# Editing an antibody Fv against PqqD

The target is coenzyme PQQ synthesis protein D (PqqD) from Pseudonocardiaceae: MRVRASDISARTIGDETIVLSLSTSKYFTITGVGTRLFELLAEDRSLDDLVGAITSEYEIDADTARRDIEAFLGRLRDAELLH

The starting antibody Fv: VH: EVQLVESGGGLVQPGGSLRLSCAASGFTISNYFMNWVRQAPGKGLEWVGEIEDKAYSGTTHYAESVKGRFTISRDDSKNSLYLQMNSLKTEDTAVYYCARLHRPILIEFREPDPEEPWGQGTTVTVSS VL: DIVMTQTPLSLSVTPGQPASISCKSSQSLLFYTSRSSLNWVLQKPGQSPQRLIYEASNRASGVPDRFSGSGSGTDFTLKISRVEAEDVGVYYCMQSYSLITFGQGTKLEIK

Computed backbone of the complex, before any changes:
């Protein structure tokens, strides 16, 4: 899984990233943990790669991280932002 | 236009059962956390329960006052939310609203000004 | 359960005058970020509830700018800078940090 970098415009302010999908003109806000996930998705990553990175960098239990990362990836896919 | 329309209210005796429906239009109901909120006559708003979106496998949570008696479900093919009410008590008498209410999660991917629509409500009266 | 306490429970206001409603939570509503999961909802007479304020201070679409929310963590305030006749109803604070709970409501009336 990887973000489609050519189809987005993004700006990070504090712990939030504001994303504009250029293909859909949808406007989204991503939190600090989501900002880090968005950065990691600049390269191909598996779900396990993402869960491992987040649990190593943040004080978040693996079950919570997995639940919320899966939901995040689903929303990126629905917004047509994933390869 | 985003809309929620409740139905199925009525008069029922204590110990009886009733199923409420909430039809959603203008959005895909399975992509959102959905809630039931009730209001007894002359009283304030009371949260009844929630069902999480499909990315969270539709996990449900309930207020202690209804746990074990009420069940929330969703039918994605009909874009509808349901409240099954069993073992009804007189204190369950209220107007019941369905509402799209967001509970924060670790990672948000949403529009800057999300809508949180409420339906018009359906009345349930539990009386002998 | 997070307990939400509103004060006052009733307000009687002369048209054109300000109004202020306080809401306190039994625990912090700050969610990982600086966002407070506190909402203000208005129920006008005979109507369904409608959202006024989300994340403590953001006005919902179509809400007049005379409504403003403030506060963070546990202490929150809704202000109406100039009350109008159409503002009558019951105001609820609602936390969405951990499940959902409402304050008792504040009934706003015109003197």
């Amino acid at each position: 899984m990887r973000v489609r970098a050519s189809d987005i415009s993004a700006r990070t302010i504090g712990d939030e990233t504001i994303v504009l999908s250029l293909s859909t003109s949808k406007y989204f806000t991503i939190t600090g943990v989501g900002t880090r996930l968005f950065e990691l998705l600049a390269e191909d990553r598996s779900l396990d790669d993402l869960v491992g990175a987040i649990t190593s960098e943040y004080e978040i239990d693996a079950d919570t991280a997995r639940r919320d990362i899966e939901a995040f990836l689903g929303r990126l896919r629905d917004a047509e932002l994933l390869h | 236009e985003v809309q929620l329309v409740e139905s199925g209210g009525g008069l029922v005796q204590p110990g009886g059962s009733l199923r409420l429906s909430c039809a959603a239009s203008g959005f895909t109901i399975s992509n959102y956390f959905m809630n039931w909120v009730r209001q007894a006559p002359g009283k304030g708003l009371e949260w009844v329960g929630e069902i999480e979106d499909k990315a969270y496998s539709g996990t449900t949570h309930y207020a202690e006052s209804v746990k074990g008696r009420f069940t929330i479900s969703r039918d994605d093919s009909k874009n509808s939310l349901y409240l099954q009410m069993n073992s009804l008590k007189t204190e369950d008498t209220a107007v019941y609203y369905c509402a799209r209410l967001h509970r924060p999660i670790l990672i948000e991917f949403r529009e800057p000004d999300p809508e949180e629509p409420w339906g018009q409500g359906t009345t349930v009266t539990v009386s002998s | 359960d997070i307990v939400m306490t509103q004060t006052p429970l009733s307000l009687s206001v002369t048209p054109g005058q300000p109004a202020s409603i306080s809401c306190k939570s039994s625990q912090s509503l700050l969610f990982y970020t600086s966002r407070s999961s506190l909402n203000w909802v208005l129920q006008k007479p005979g109507q369904s509830p409608q959202r006024l304020i989300y994340e403590a201070s953001n006005r919902a679409s179509g809400v007049p700018d005379r409504f403003s929310g403030s506060g963070s963590g546990t202490d929150f305030t809704l202000k109406i800078s100039r009350v109008e006749a159409e503002d009558v109803g019951v105001y609820y604070c609602m936390q969405s940090y951990s499940l959902i709970t409402f304050g008792q409501g504040t009934k706003l009336e015109i003197k």

The site spans helices and strands. At the start, CDR-H2 meets the helix bearing target Arg67, Asp68 and Arg75, while CDR-H3 covers a hydrophobic patch around target Phe28, Val33 and Phe72.

Binder residues carry H: (heavy) or L: (light), and unprefixed residues belong to the target. Numbering is sequential along each chain. All structures and binding effects here are computed, not measured. Each mutant is built on, and compared with, the best design so far, the incumbent.

## H:Ile105→Val

What does a shorter CDR-H3 side chain do here?

Result: With H:Ile105→Val the modelled interface improves, and this mutant becomes the incumbent. Isoleucine grazes Asp68 and Arg75, valine only Asp68. These marginal contacts do not explain the gain.

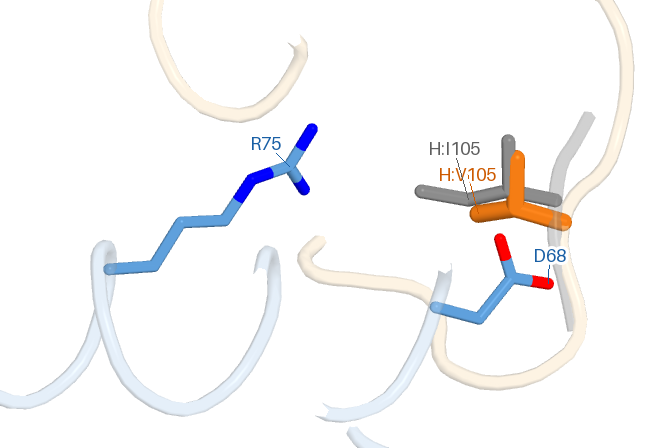
H:Ile105→Val beside Asp68 and Arg75, with the old side chain gray, the new one orange and target residues blue. Throughout, dashed lines are the polar contacts of just the one model drawn; the text counts only contacts that most of the models share.

## H:Tyr56→Trp, H:Leu106→Val, H:Phe109→Trp

What follows from two larger rings and a smaller aliphatic residue?

Result: These edits are expected to reduce affinity greatly and are dropped. The original residues cover Asp68, Phe28 and their neighbours. The mutant cannot be placed reliably, so its contacts offer no explanation.

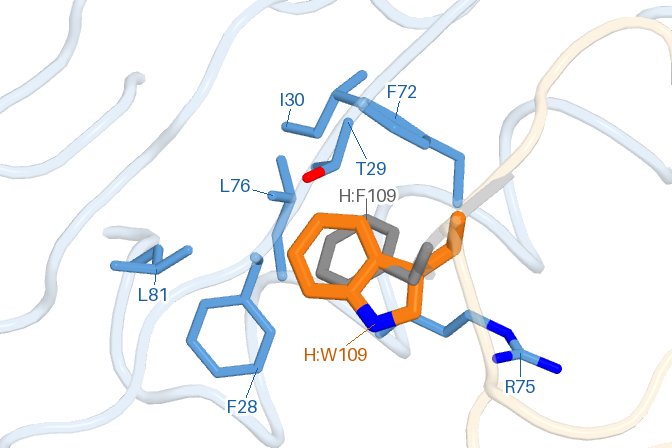
H:Phe109→Trp with Phe28, Phe72 and Arg75.

## H:Phe109→Glu

How does an acid fare in place of this ring?

Result: H:Phe109→Glu greatly improves the modelled interface and is kept. Phenylalanine lies among Phe28, Ile30, Phe72, Arg75 and Leu76, whereas glutamate rests against Lys26 and Phe28. The binder repositions, and H:Leu106 trades its backbone hydrogen bond to Asp68 for one with the Thr31 backbone. A charge that resists burial may favor this arrangement.

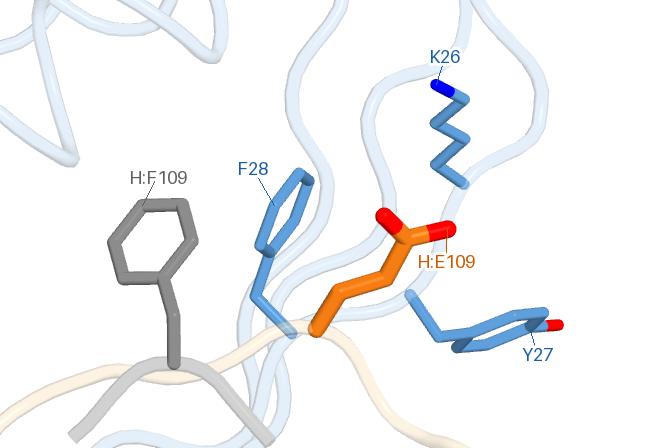
H:Phe109→Glu near Lys26 and Phe28, with the old binder overlaid on the new pose.

## H:Asn31→Trp, H:Glu108→Leu, H:Glu109→Trp

What if three polar residues turn hydrophobic?

Result: The modelled interface deteriorates sharply, and the incumbent stays. H:Trp31 only brushes Arg75, as asparagine does. H:Leu108 loses the backbone bond with Thr29, H:Trp109 keeps Phe28 but leaves Lys26, and the loop's bonds to Thr31 disappear. Disrupted backbone pairing is a plausible cause, though no single edit can be blamed.

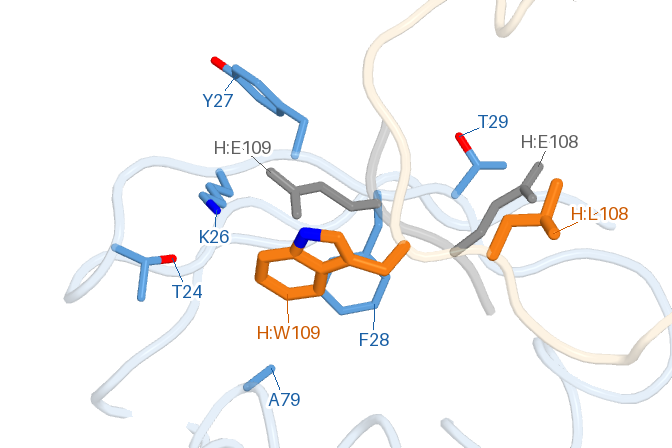
H:Glu108→Leu and H:Glu109→Trp beside Lys26, Phe28 and Thr29.

## H:Glu109→Ile

What does a hydrophobic residue do here on its own?

Result: H:Glu109→Ile is expected to reduce affinity substantially and is discarded. Isoleucine leaves Lys26 for Phe72 and Arg75, and the H:Leu106 backbone returns from Thr31 to Asp68. Like phenylalanine, it seems to draw the loop into the earlier arrangement.

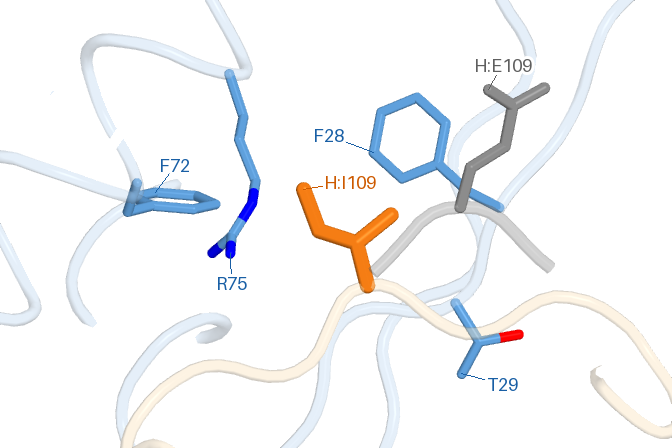
H:Glu109→Ile near Phe28, Phe72 and Arg75, with the old binder overlaid on the new pose.

## H:Leu106→Pro

How does the loop respond to proline?

Result: The modelled interface deteriorates with H:Leu106→Pro, so leucine stays. Proline retains the Thr31 backbone bond and contact with Val33 and Asp68, but loses Gly34 and Phe72. Its short, constrained ring probably fills this space less well.

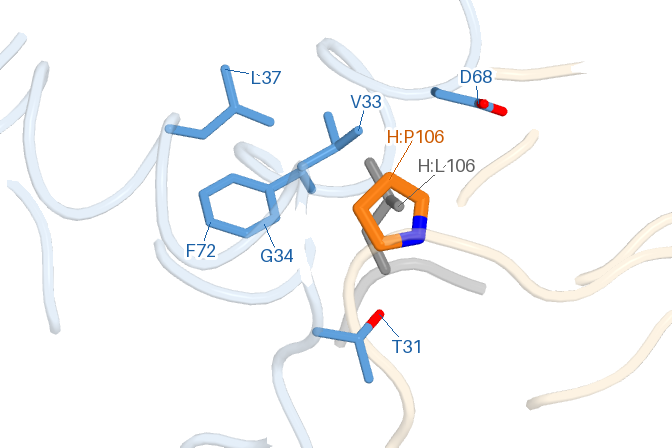
H:Leu106→Pro among Thr31, Val33 and Phe72.

## L:Arg35→His

What happens when histidine replaces this CDR-L1 arginine?

Result: L:Arg35→His leaves predicted affinity about the same, and the incumbent stands. Arginine touches Thr31 and forms a salt bridge with Glu16, which histidine hardly reaches. That bridge apparently contributes little.

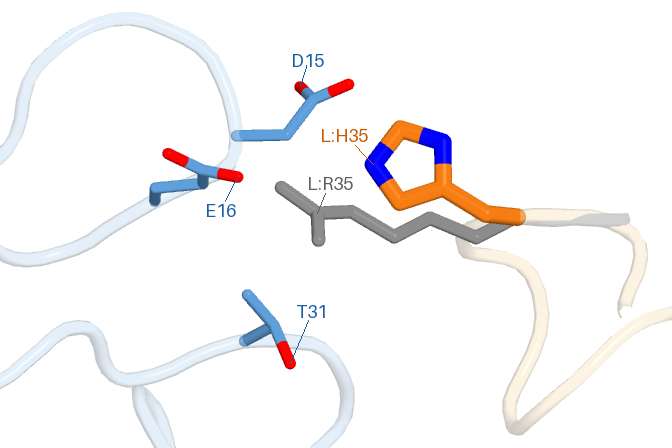
L:Arg35→His beside Asp15, Glu16 and Thr31.

## L:Tyr32→Arg, L:Ser34→Arg, L:Arg35→Lys

How does a more positive CDR-L1 fare?

Result: A large reduction in affinity is expected, and the edits are dropped. L:Arg32 pairs with Asp68 and L:Arg34 with Asp15, but tyrosine's packing against Ile60 is gone and L:Lys35 finds no lasting partner. The new salt bridges seem unable to offset the losses.

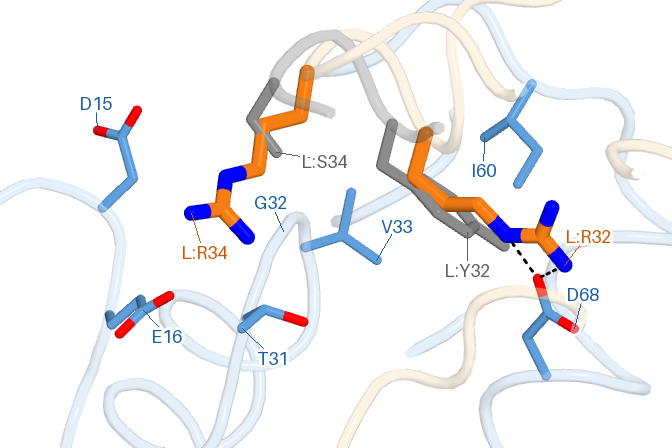
L:Tyr32→Arg and L:Ser34→Arg with Asp15, Val33 and Asp68.

## H:Ala55→His, H:Leu106→Ile, L:Arg35→His

What comes of two histidines and a change in branching?

Result: Together these edits are expected to enhance affinity, and all enter the incumbent. H:His55 keeps alanine's contacts, reaches Gly74 and hydrogen-bonds to Asp78. H:Ile106 exchanges Gly34 for Leu37 and adds backbone bonding to Thr31, while L:His35 gives up the Glu16 bridge. Elsewhere, H:Glu109 forms a salt bridge with Lys26, and L:Tyr32 gains Ile54 and Tyr58. Either heavy-chain edit could contribute, but neither is isolated.

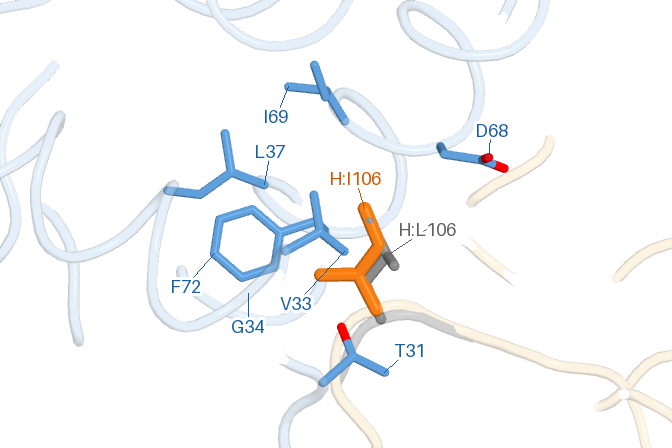
H:Leu106→Ile among Thr31, Leu37 and Phe72.

## H:Tyr56→Phe, H:Val105→Leu, L:Tyr32→Arg

What if both tyrosines at Asp68 change while valine grows?

Result: The modelled interface deteriorates severely, and the mutant is set aside. Both tyrosine hydrogen bonds to Asp68 vanish. L:Arg32 merely skims Val33, and H:Leu105 loosens valine's contact with Arg75. The tyrosines probably matter, though their shares cannot be separated here.

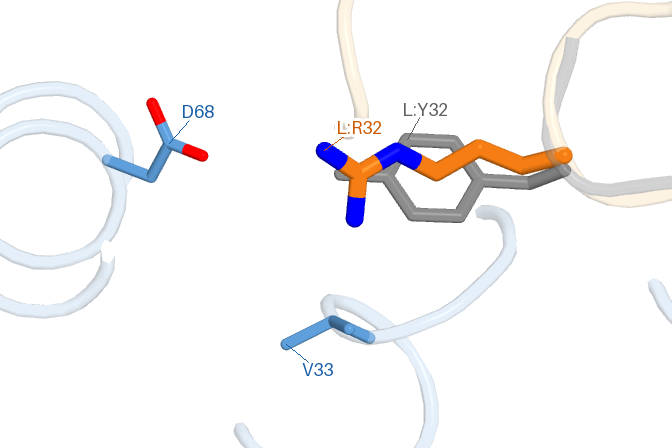
L:Tyr32→Arg near Val33 and Asp68, with the old binder overlaid on the new pose.

## H:Asn31→Phe, H:Ile106→Leu, H:Arg110→Lys

How do two conservative swaps and a new ring combine?

Result: This combination is expected to reduce affinity and is not kept. H:Phe31 remains peripheral, and H:Leu106 loses Leu37. H:Lys110 holds Tyr27 but lacks arginine's Glu16 salt bridge, Thr29 hydrogen bond and packing against Ile18 and Phe28. Either CDR-H3 edit could account for the decline.

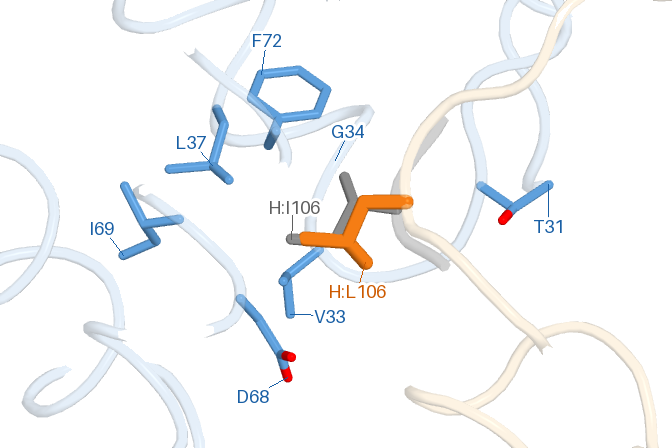
H:Ile106→Leu among Thr31, Gly34 and Leu37.

## L:His35→Arg

What does arginine do in this background?

Result: The modelled interface is essentially as good with L:His35→Arg as without, so histidine stays. A faint contact with Asp15 gives way to the Glu16 salt bridge, while H:Glu109 loses its bridge to Lys26. Again, the choice between these residues seems unimportant.

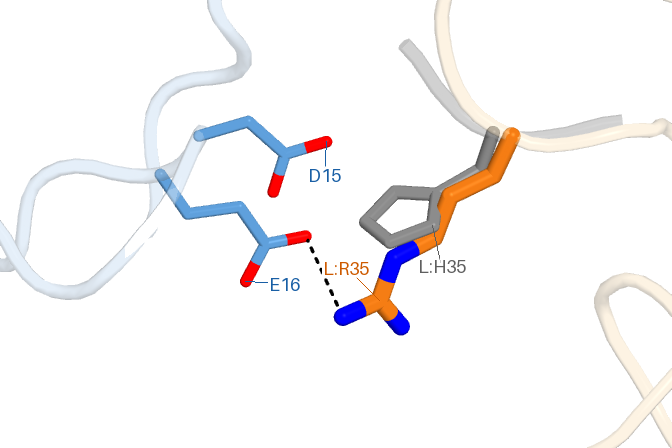
L:His35→Arg beside Asp15 and Glu16.

## L:Tyr32→Ser

How does a hydroxyl without the ring perform?

Result: L:Tyr32→Ser is expected to reduce affinity, and tyrosine remains. Serine hydrogen-bonds to Glu16, abandoning the bond to Asp68 and the packing against Val33, Ile54, Tyr58 and Ile60. This suggests that tyrosine's reach and broad surface are useful.

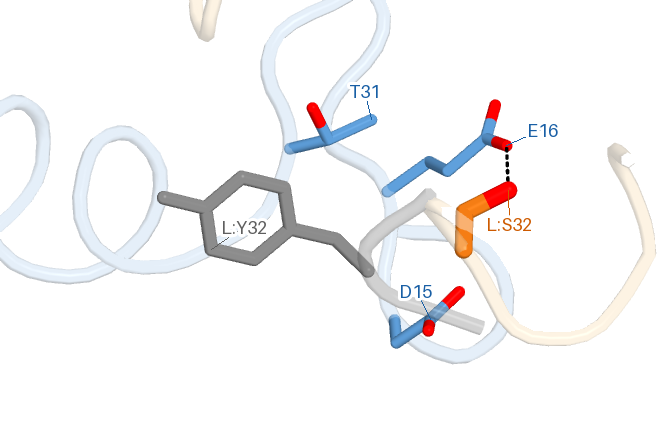
L:Tyr32→Ser near Asp15, Glu16 and Thr31, with the old binder overlaid on the new pose.

## H:Glu109→Ala, L:Phe31→Asn, L:Ser34→Gly

What happens when three side chains shrink?

Result: The modelled interface deteriorates greatly, so the incumbent holds. H:Ala109 moves from Lys26 and Phe28 to Phe72 and Arg75, and the H:Ile106 backbone switches from Thr31 to Asp68. The shift echoes H:Glu109→Ile, but the edited light-chain residues also lose Thr31 and Gly32, which may contribute.

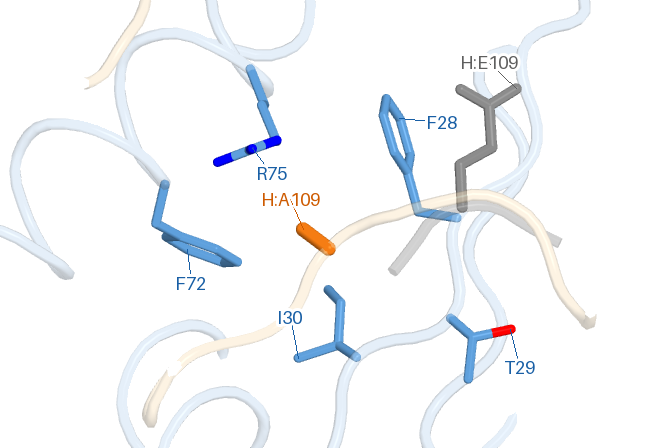
H:Glu109→Ala near Phe28, Phe72 and Arg75, with the old binder overlaid on the new pose.

## H:Ile106→Phe

How does an aromatic residue suit this position?

Result: Reduced affinity is expected from H:Ile106→Phe, and isoleucine stays. The ring keeps the same packing partners and adds Gly34, but some backbone bonding to Thr31 goes, as does the H:Glu109 bridge to Lys26. The extra bulk may disturb the loop's seating.

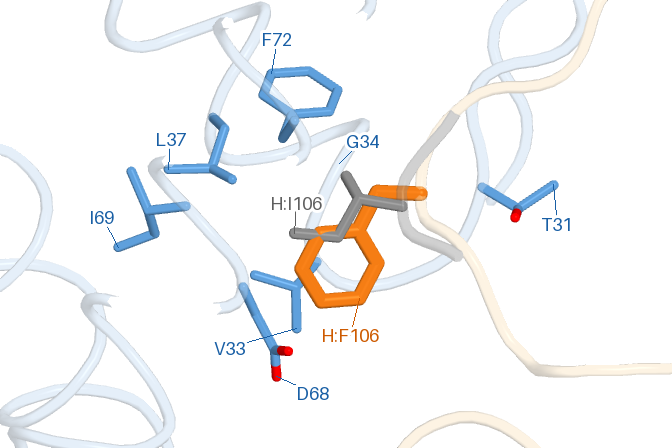
H:Ile106→Phe among Thr31, Gly34, Leu37 and Phe72.

## The resulting design

The best design carries H:Ala55→His, H:Ile105→Val, H:Leu106→Ile, H:Phe109→Glu and L:Arg35→His. Its interface is confidently predicted and greatly improved over the start.

Its sequence: VH: EVQLVESGGGLVQPGGSLRLSCAASGFTISNYFMNWVRQAPGKGLEWVGEIEDKHYSGTTHYAESVKGRFTISRDDSKNSLYLQMNSLKTEDTAVYYCARLHRPVIIEEREPDPEEPWGQGTTVTVSS VL: DIVMTQTPLSLSVTPGQPASISCKSSQSLLFYTSHSSLNWVLQKPGQSPQRLIYEASNRASGVPDRFSGSGSGTDFTLKISRVEAEDVGVYYCMQSYSLITFGQGTKLEIK

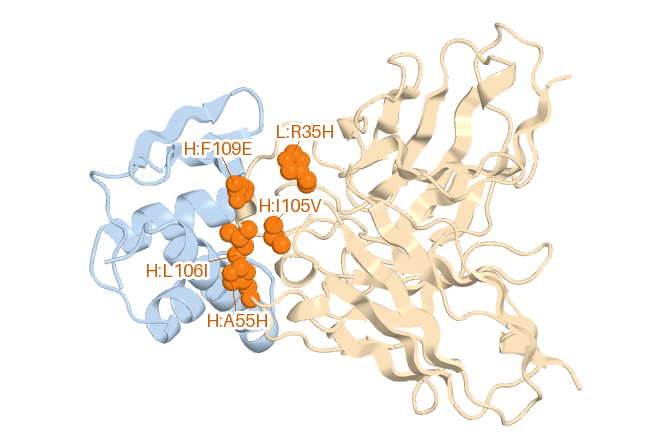
The whole complex, with the target pale blue, the binder pale orange and side chains that differ from the start as orange spheres.

## What PqqD wants from a binder

The predictions favor a CDR-H3 whose backbone pairs with Tyr27, Thr29 and Thr31. Glutamate at H:109, beside Lys26, appears to support that arrangement even without a salt bridge. A medium-sized aliphatic residue suits H:106, against Val33 and Phe72, while H:Ile107 covers Phe28 and Ile30, and H:Arg110 reaches Glu16. Valine is preferred to isoleucine at H:105.

Around this loop, the favored design hydrogen-bonds to Asp68 through L:Tyr32 and H:Tyr56, meets Arg67 and Arg75 with H:Glu52 and H:Asp53, and reaches Asp78 with H:His55. Histidine and arginine serve about equally at L:35.

The predictions argue against hydrophobic residues at H:109, proline or phenylalanine at H:106, and giving up the L:Tyr32 ring for a small or charged side chain.